# A minibinder against integration host factor subunit beta

The target is integration host factor subunit beta from an Omnitrophica bacterium.

Target sequence: MTKKEIIEIISEQTNTKKSHSRAVVESVLDVFVDVLASEGRIEIRNFGVFKVKDTPARIGRNPVTKEVADVPARKIIQFKAGKTMKQIVNQGVTK

Starting binder: SNEEREENRRAIIETGKEHKAYFEDRLERLEKSGLDSPEARATKFMLRFMILLFEEIIKRAEKM

Backbone model:
Amino acid sequence: MTKKEIIEIISEQTNTKKSHSRAVVESVLDVFVDVLASEGRIEIRNFGVFKVKDTPARIGRNPVTKEVADVPARKIIQFKAGKTMKQIVNQGVTK
Amino acid sequence: SNEEREENRRAIIETGKEHKAYFEDRLERLEKSGLDSPEARATKFMLRFMILLFEEIIKRAEKM
């Protein structure tokens, strides 16, 4: 299961040349990642939310060792499924 | 700083891989089920797209 397979499916479903479908798919992926990098959030109604979550830097003290510890700032990627996606993902997995 | 950038890079890659693996598992289960309804086909396509999307997120982060 690859980008090539996605492109082939889209080319067939839209009756377009594979080279055109490839350009569209690659552009969609580039835009998606660029928006996540710049805005940190993409919401697609009835599908889900992609979020780059900031965890801020802070200085704390380990209560056990008493050592000062730096907790670095970091970014993570999170996807929260919407109702339709949750139904899709959970079907056929019960049992 | 370089340390912050590296920590961000590592954290994004790690969490991206977790999501990718989750959707790969769901796709594998659905493919093994033998379901071929229109709903099952749409679900397989959506799972493949999700996997592809997290692959691209990981690739971008690896280049940071």

All structures and effects on binding described here are computed, not measured.

## Side chains along the two helices

The first variant, I12→Y in the binder's first helix, is less likely to bind, by the model. I12 rests against target I76, a pairing of two branched hydrocarbon side chains. With tyrosine the model cannot place the binder reliably, perhaps because the larger ring fits poorly. The starting design remains the parent, the best design so far and the basis for the next edit.

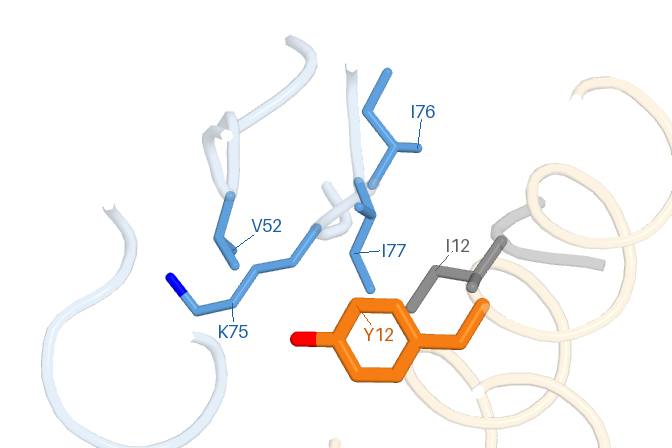
I12→Y, with the old side chain in gray, the new one in orange, and target V52, K75, I76 and I77 in blue. Here and below, any dashes link polar atoms that lie close in one sampled model; the description keeps to bonds found in a majority of the models.

In the second helix, R60→W is predicted to impair binding. The arginine lies against target V33 and forms a salt bridge with target D34. Tryptophan offers a nonpolar surface but no charge, which may be why no dependable complex emerges. R60 stays.

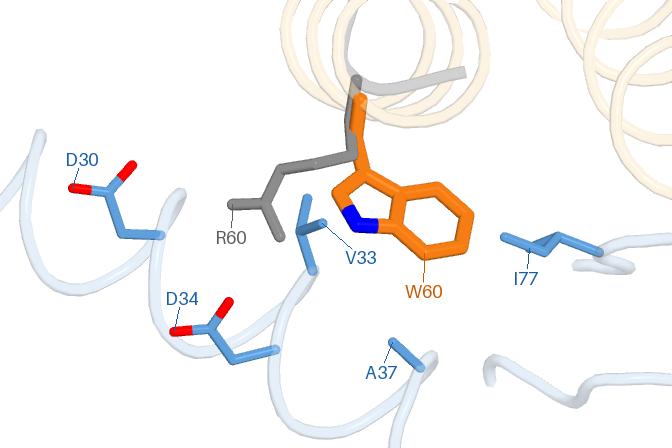
R60→W beside target D30, V33, D34 and A37.

R26→E, in the first helix, brings a predicted gain. The arginine touches target V89 and V93, whereas the glutamate has no lasting partner. Elsewhere, binder F49 now meets target M1, and binder R60 forms a salt bridge with the target's own E26. The benefit therefore seems indirect: reversing the charge may let the binder settle differently on the target. This variant becomes the parent, and several of its residues have new neighbours.

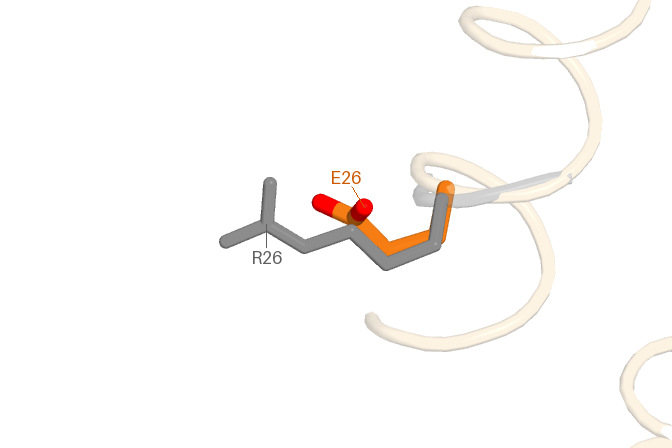
R26→E, with the old binder laid onto the new pose and no target residue near enough to draw.

## Hydrogen bonds to the target backbone

N8→W in the first helix produces a large predicted loss. In the new parent, N8 hydrogen-bonds to the backbone of target A37 and sits against A37 and V52. The tryptophan variant has no trustworthy placement. A bulky indole probably cannot reproduce a bond made by a small amide at such close quarters, and the edit is dropped.

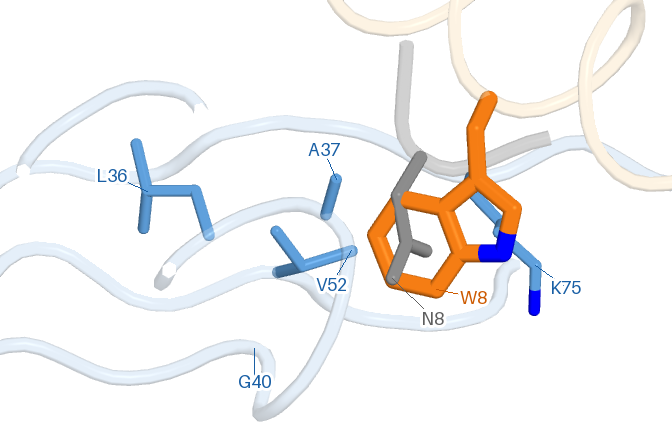
N8→W among target L36, A37, G40, V52 and K75.

Together, T15→V in the first helix and T43→W in the second are expected to reduce affinity sharply. Both threonines hydrogen-bond to the target backbone, T15 at I77 and T43 at I88. Valine keeps threonine's shape without its hydroxyl, while tryptophan also adds much bulk. The modelled complex becomes uncertain, but the blame cannot be assigned to either edit alone. Neither is kept.

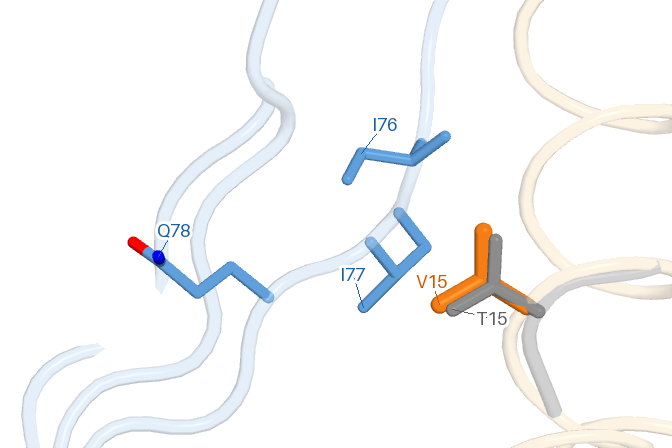
T15→V near target I76, I77 and Q78, with the variant laid onto the earlier design's pose.

## Around the target's charged helical surface

The predicted effect of R60→K is negative. Binder R60 now forms salt bridges with target E26 and D30 and lies along L29, D30 and V33, close to the like charge of target K3. Lysine keeps those bridges and that packing, and binder M46 gains a contact with target I88, so the contacts do not explain the loss. Arginine's broad guanidinium group may simply engage the two carboxylates better. The parent keeps it.

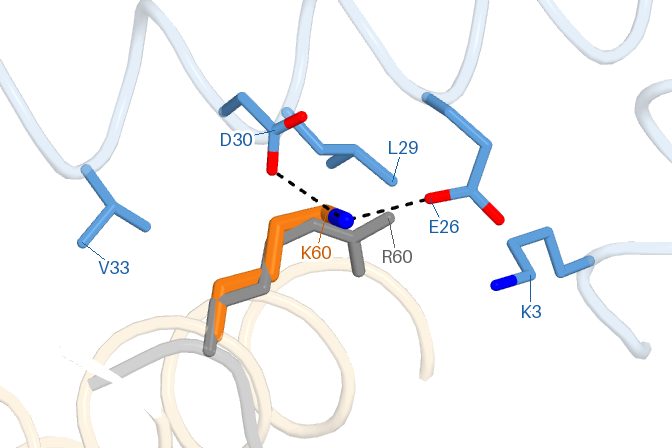
R60→K with target K3, E26, L29, D30 and V33.

The same exchange early in the first helix, R5→K, leaves predicted binding essentially unchanged. Lysine still touches target A37 but gives up the salt bridge to target D34, while binder E18 gains one with target R74. One ion pair may offset the other. The edit is not carried forward.

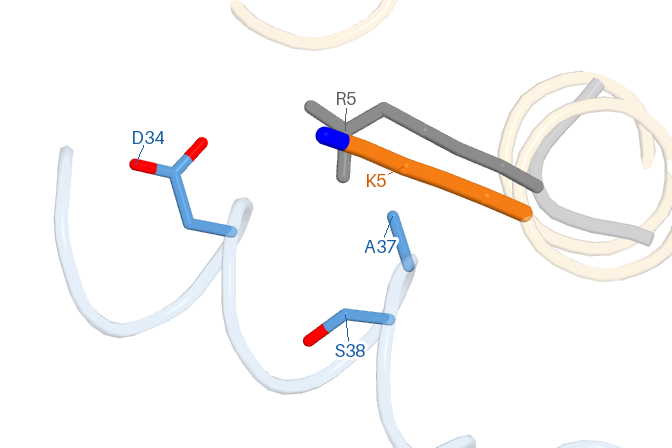
R5→K next to target D34, A37 and S38.

With A61→Y, near the end of the second helix, the design is far less likely to bind, by the model. Alanine only grazes target V33, and tyrosine leaves the binder without a well-defined position. A light contact need not mean spare room, and the ring may crowd the target helix. Alanine is retained.

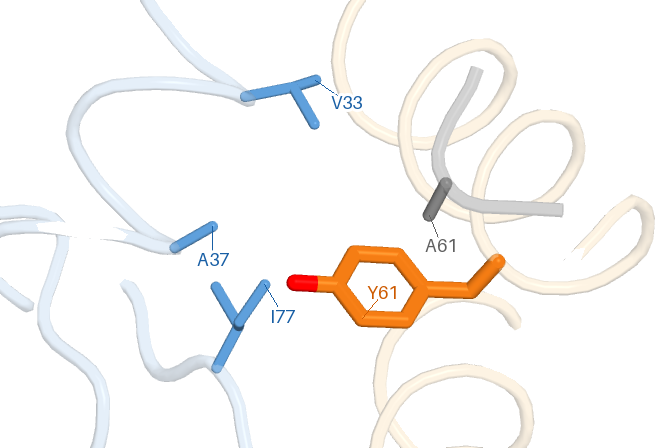
A61→Y near target V33, A37 and I77.

E56→M, also in the second helix, is predicted to impair binding severely. The glutamate lies against target K3 and L29 and pairs its charge with K3. Methionine could supply nonpolar contact but not the salt bridge, a plausible reason that no reliable complex is found. The parent is unchanged.

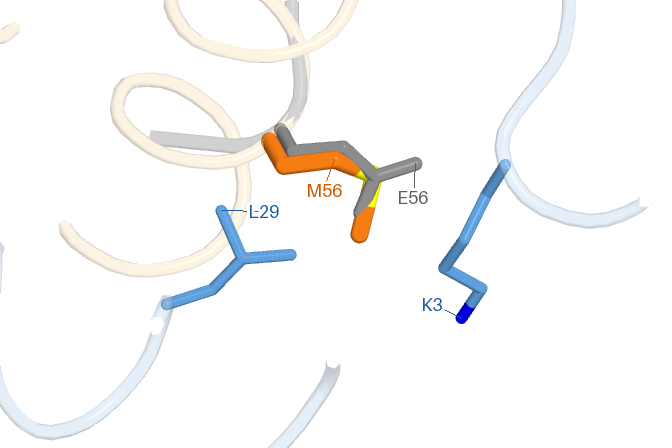
E56→M beside target K3 and L29.

## The target strand and the interface margin

The pair T15→S and A40→T is expected to enhance affinity. Serine preserves the hydrogen bond to the backbone of target I77 and touches I76 as well as I77. In the second helix, A40 just brushes target G92, and T40 has no persistent contact. Binder E18 gains a salt bridge with target R74, while binder A11 and M50 lose contact with target I76 and F47, respectively. This variant alone cannot separate the two edits, and both pass into the new parent.

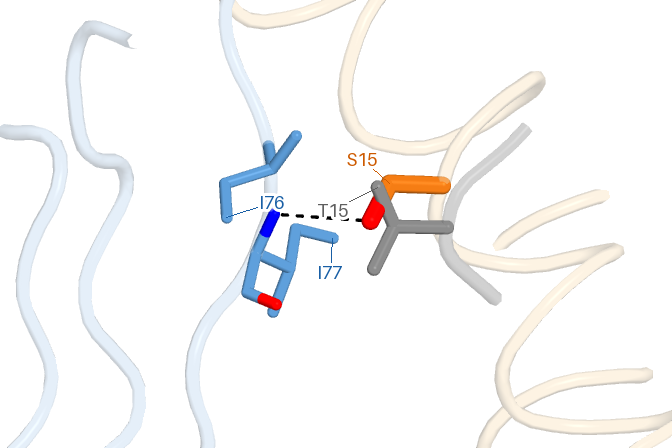
T15→S against target I76 and I77.

The reversion T40→A is neutral in the prediction. Neither residue holds a steady contact with the target, so the preceding gain most likely belongs to S15. Keeping the hydroxyl while shedding a methyl group may ease the fit against the strand. The parent retains T40.

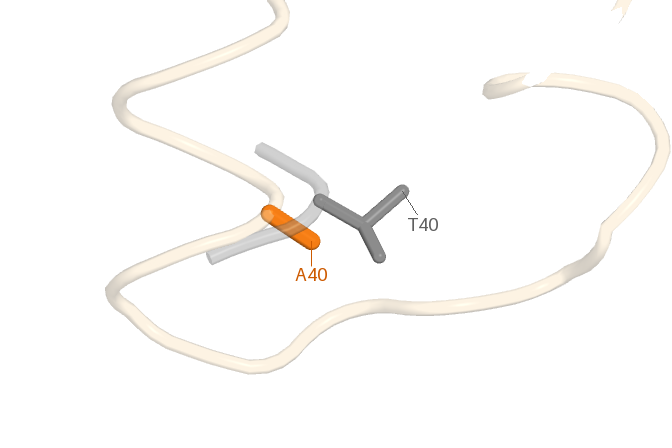
T40→A, with no target residue close enough to be shown.

## The second helix against the target's helices

R60→A gives a large predicted loss. Alanine reaches only target V33, giving up the salt bridges to target E26 and D30 and the contact with L29. Contacts also shift farther away: binder A11 gains target I76 and I77, for example, while binder E18 loses its bridge to R74. The long, charged side chain appears to help position the whole binder, and it stays.

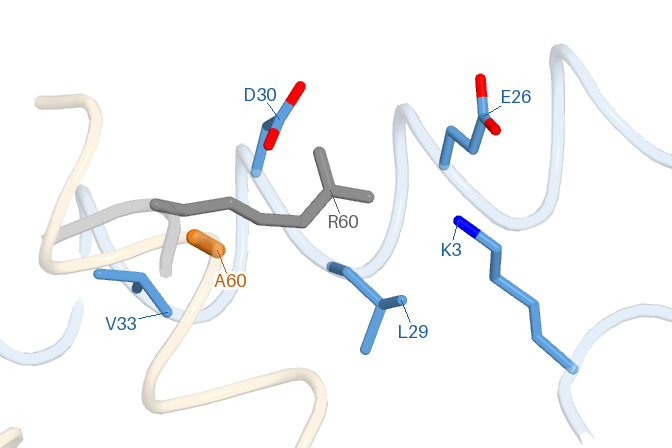
R60→A facing target K3, E26, L29, D30 and V33.

For R60→M, the predicted effect is strongly negative. Methionine resembles arginine's hydrocarbon stem but cannot pair with the target's E26 and D30, and the model finds no convincing arrangement. Length without charge seems insufficient, and the variant is set aside.

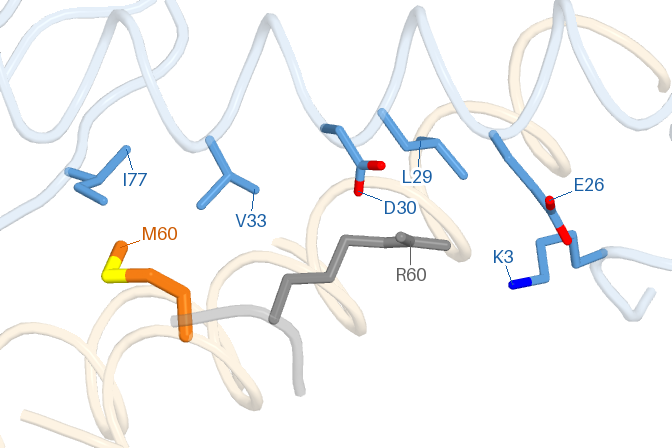
R60→M with target K3, E26, L29, D30 and V33 around it.

L52→Y is expected to reduce affinity greatly. Leucine sits against target T2 and K3, and tyrosine keeps both while adding I6. Binder A11 and T43 also gain contacts, but binder E56 loses its packing and its salt bridge with target K3. The ring may disrupt that pairing, which would agree with the result of E56→M. The added contacts evidently do not compensate, and L52 remains.

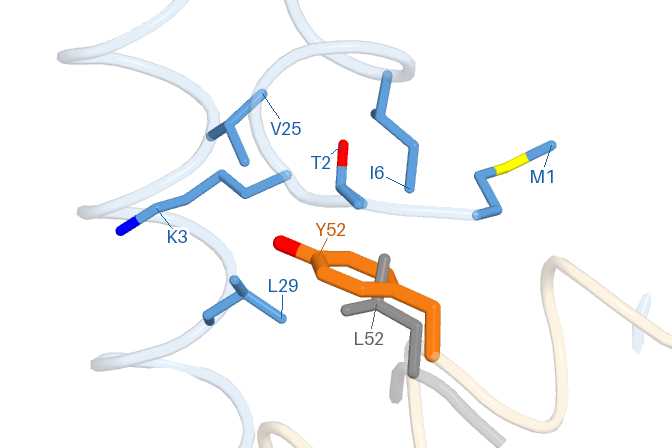
L52→Y among target M1, T2, K3, I6, V25 and L29.

## The first helix beside target I77

H19→N is predicted to improve binding. Histidine both hydrogen-bonds to the backbone of target I77 and presses against that residue, whereas asparagine keeps only the bond. No new contact accounts for the gain, though the smaller amide may make the bond with less strain. This variant becomes the parent.

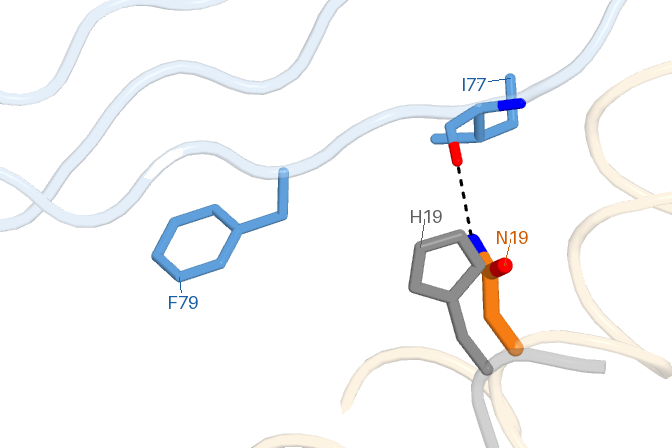
H19→N beside target I77 and F79.

A predicted loss follows from N19→M. Methionine forfeits the backbone hydrogen bond and only skims target I77 and F79, while binder I12 loses its contact with I77. Despite the nonpolar neighbours, this position seems to suit a compact polar group. N19 is kept.

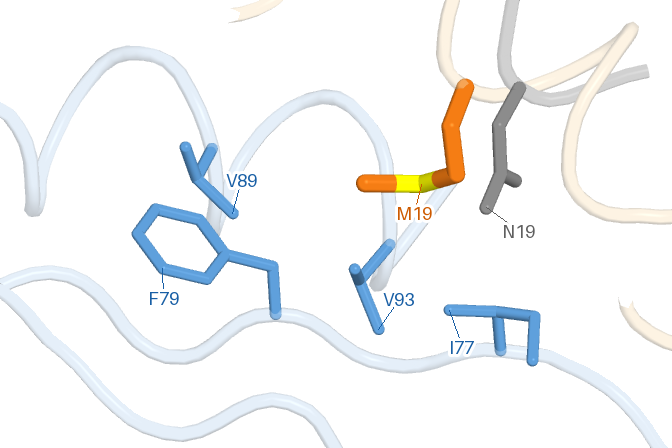
N19→M near target I77, F79, V89 and V93.

## The binder's C-terminal turn

Combining R60→K with A61→Q makes the design much less likely to bind, by the model. The binder adopts a different pose in which neither new residue holds on to the target. Gone are R60's salt bridges to target E26 and D30 and A61's faint contact with V33. Lysine alone keeps those bridges in an earlier parent, so glutamine may add to the damage, although it is never tested alone. Neither edit is adopted.

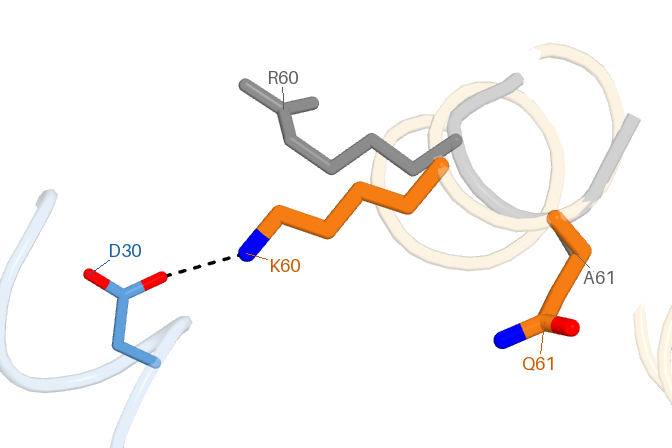
R60→K and A61→Q near target D30, with the old binder laid onto the new pose.

## The interface as a whole

The best design is the H19→N variant, which also carries T15→S, R26→E and A40→T. It shows a large predicted gain over the start, and the model is confident of its interface.

Final binder: SNEEREENRRAIIESGKENKAYFEDELERLEKSGLDSPETRATKFMLRFMILLFEEIIKRAEKM

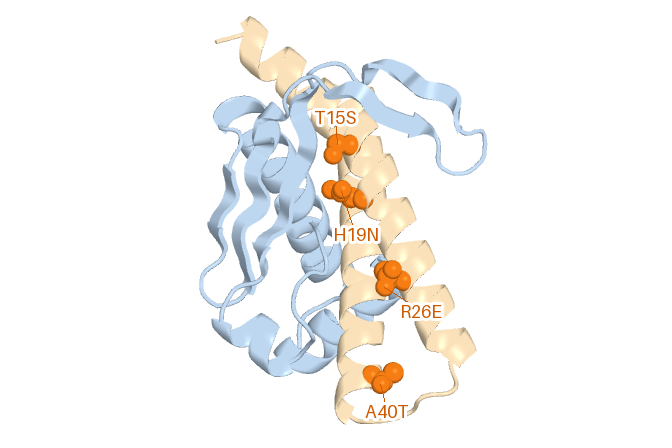
The final complex, with the target in pale blue, the binder in pale orange, and side chains that differ from the start as orange spheres.

In the modelled complex, the binder's second helix supplies a nonpolar core. Its F49, M50, L53, F54 and I57 together cover target F32, F47, F50 and F79, though no variant tests these positions. Beside that core, the predictions favor complementary charges: arginine at binder position 60 for target E26 and D30, and glutamate at 56 for target K3. Even lysine falls short at 60, whereas it is tolerated at 5.

Along the first helix, the predictions favor small polar side chains that can bond to the target backbone: asparagine at 8 for A37, and serine at 15 and asparagine at 19 for I77. They also prefer glutamate to arginine at binder position 26, apparently for an indirect reason, and accept either alanine or threonine at 40. They argue against removing the charge at binder positions 56 and 60, giving up the backbone hydrogen bonds, or placing large aromatic rings at 8, 12, 52, 60 or 61.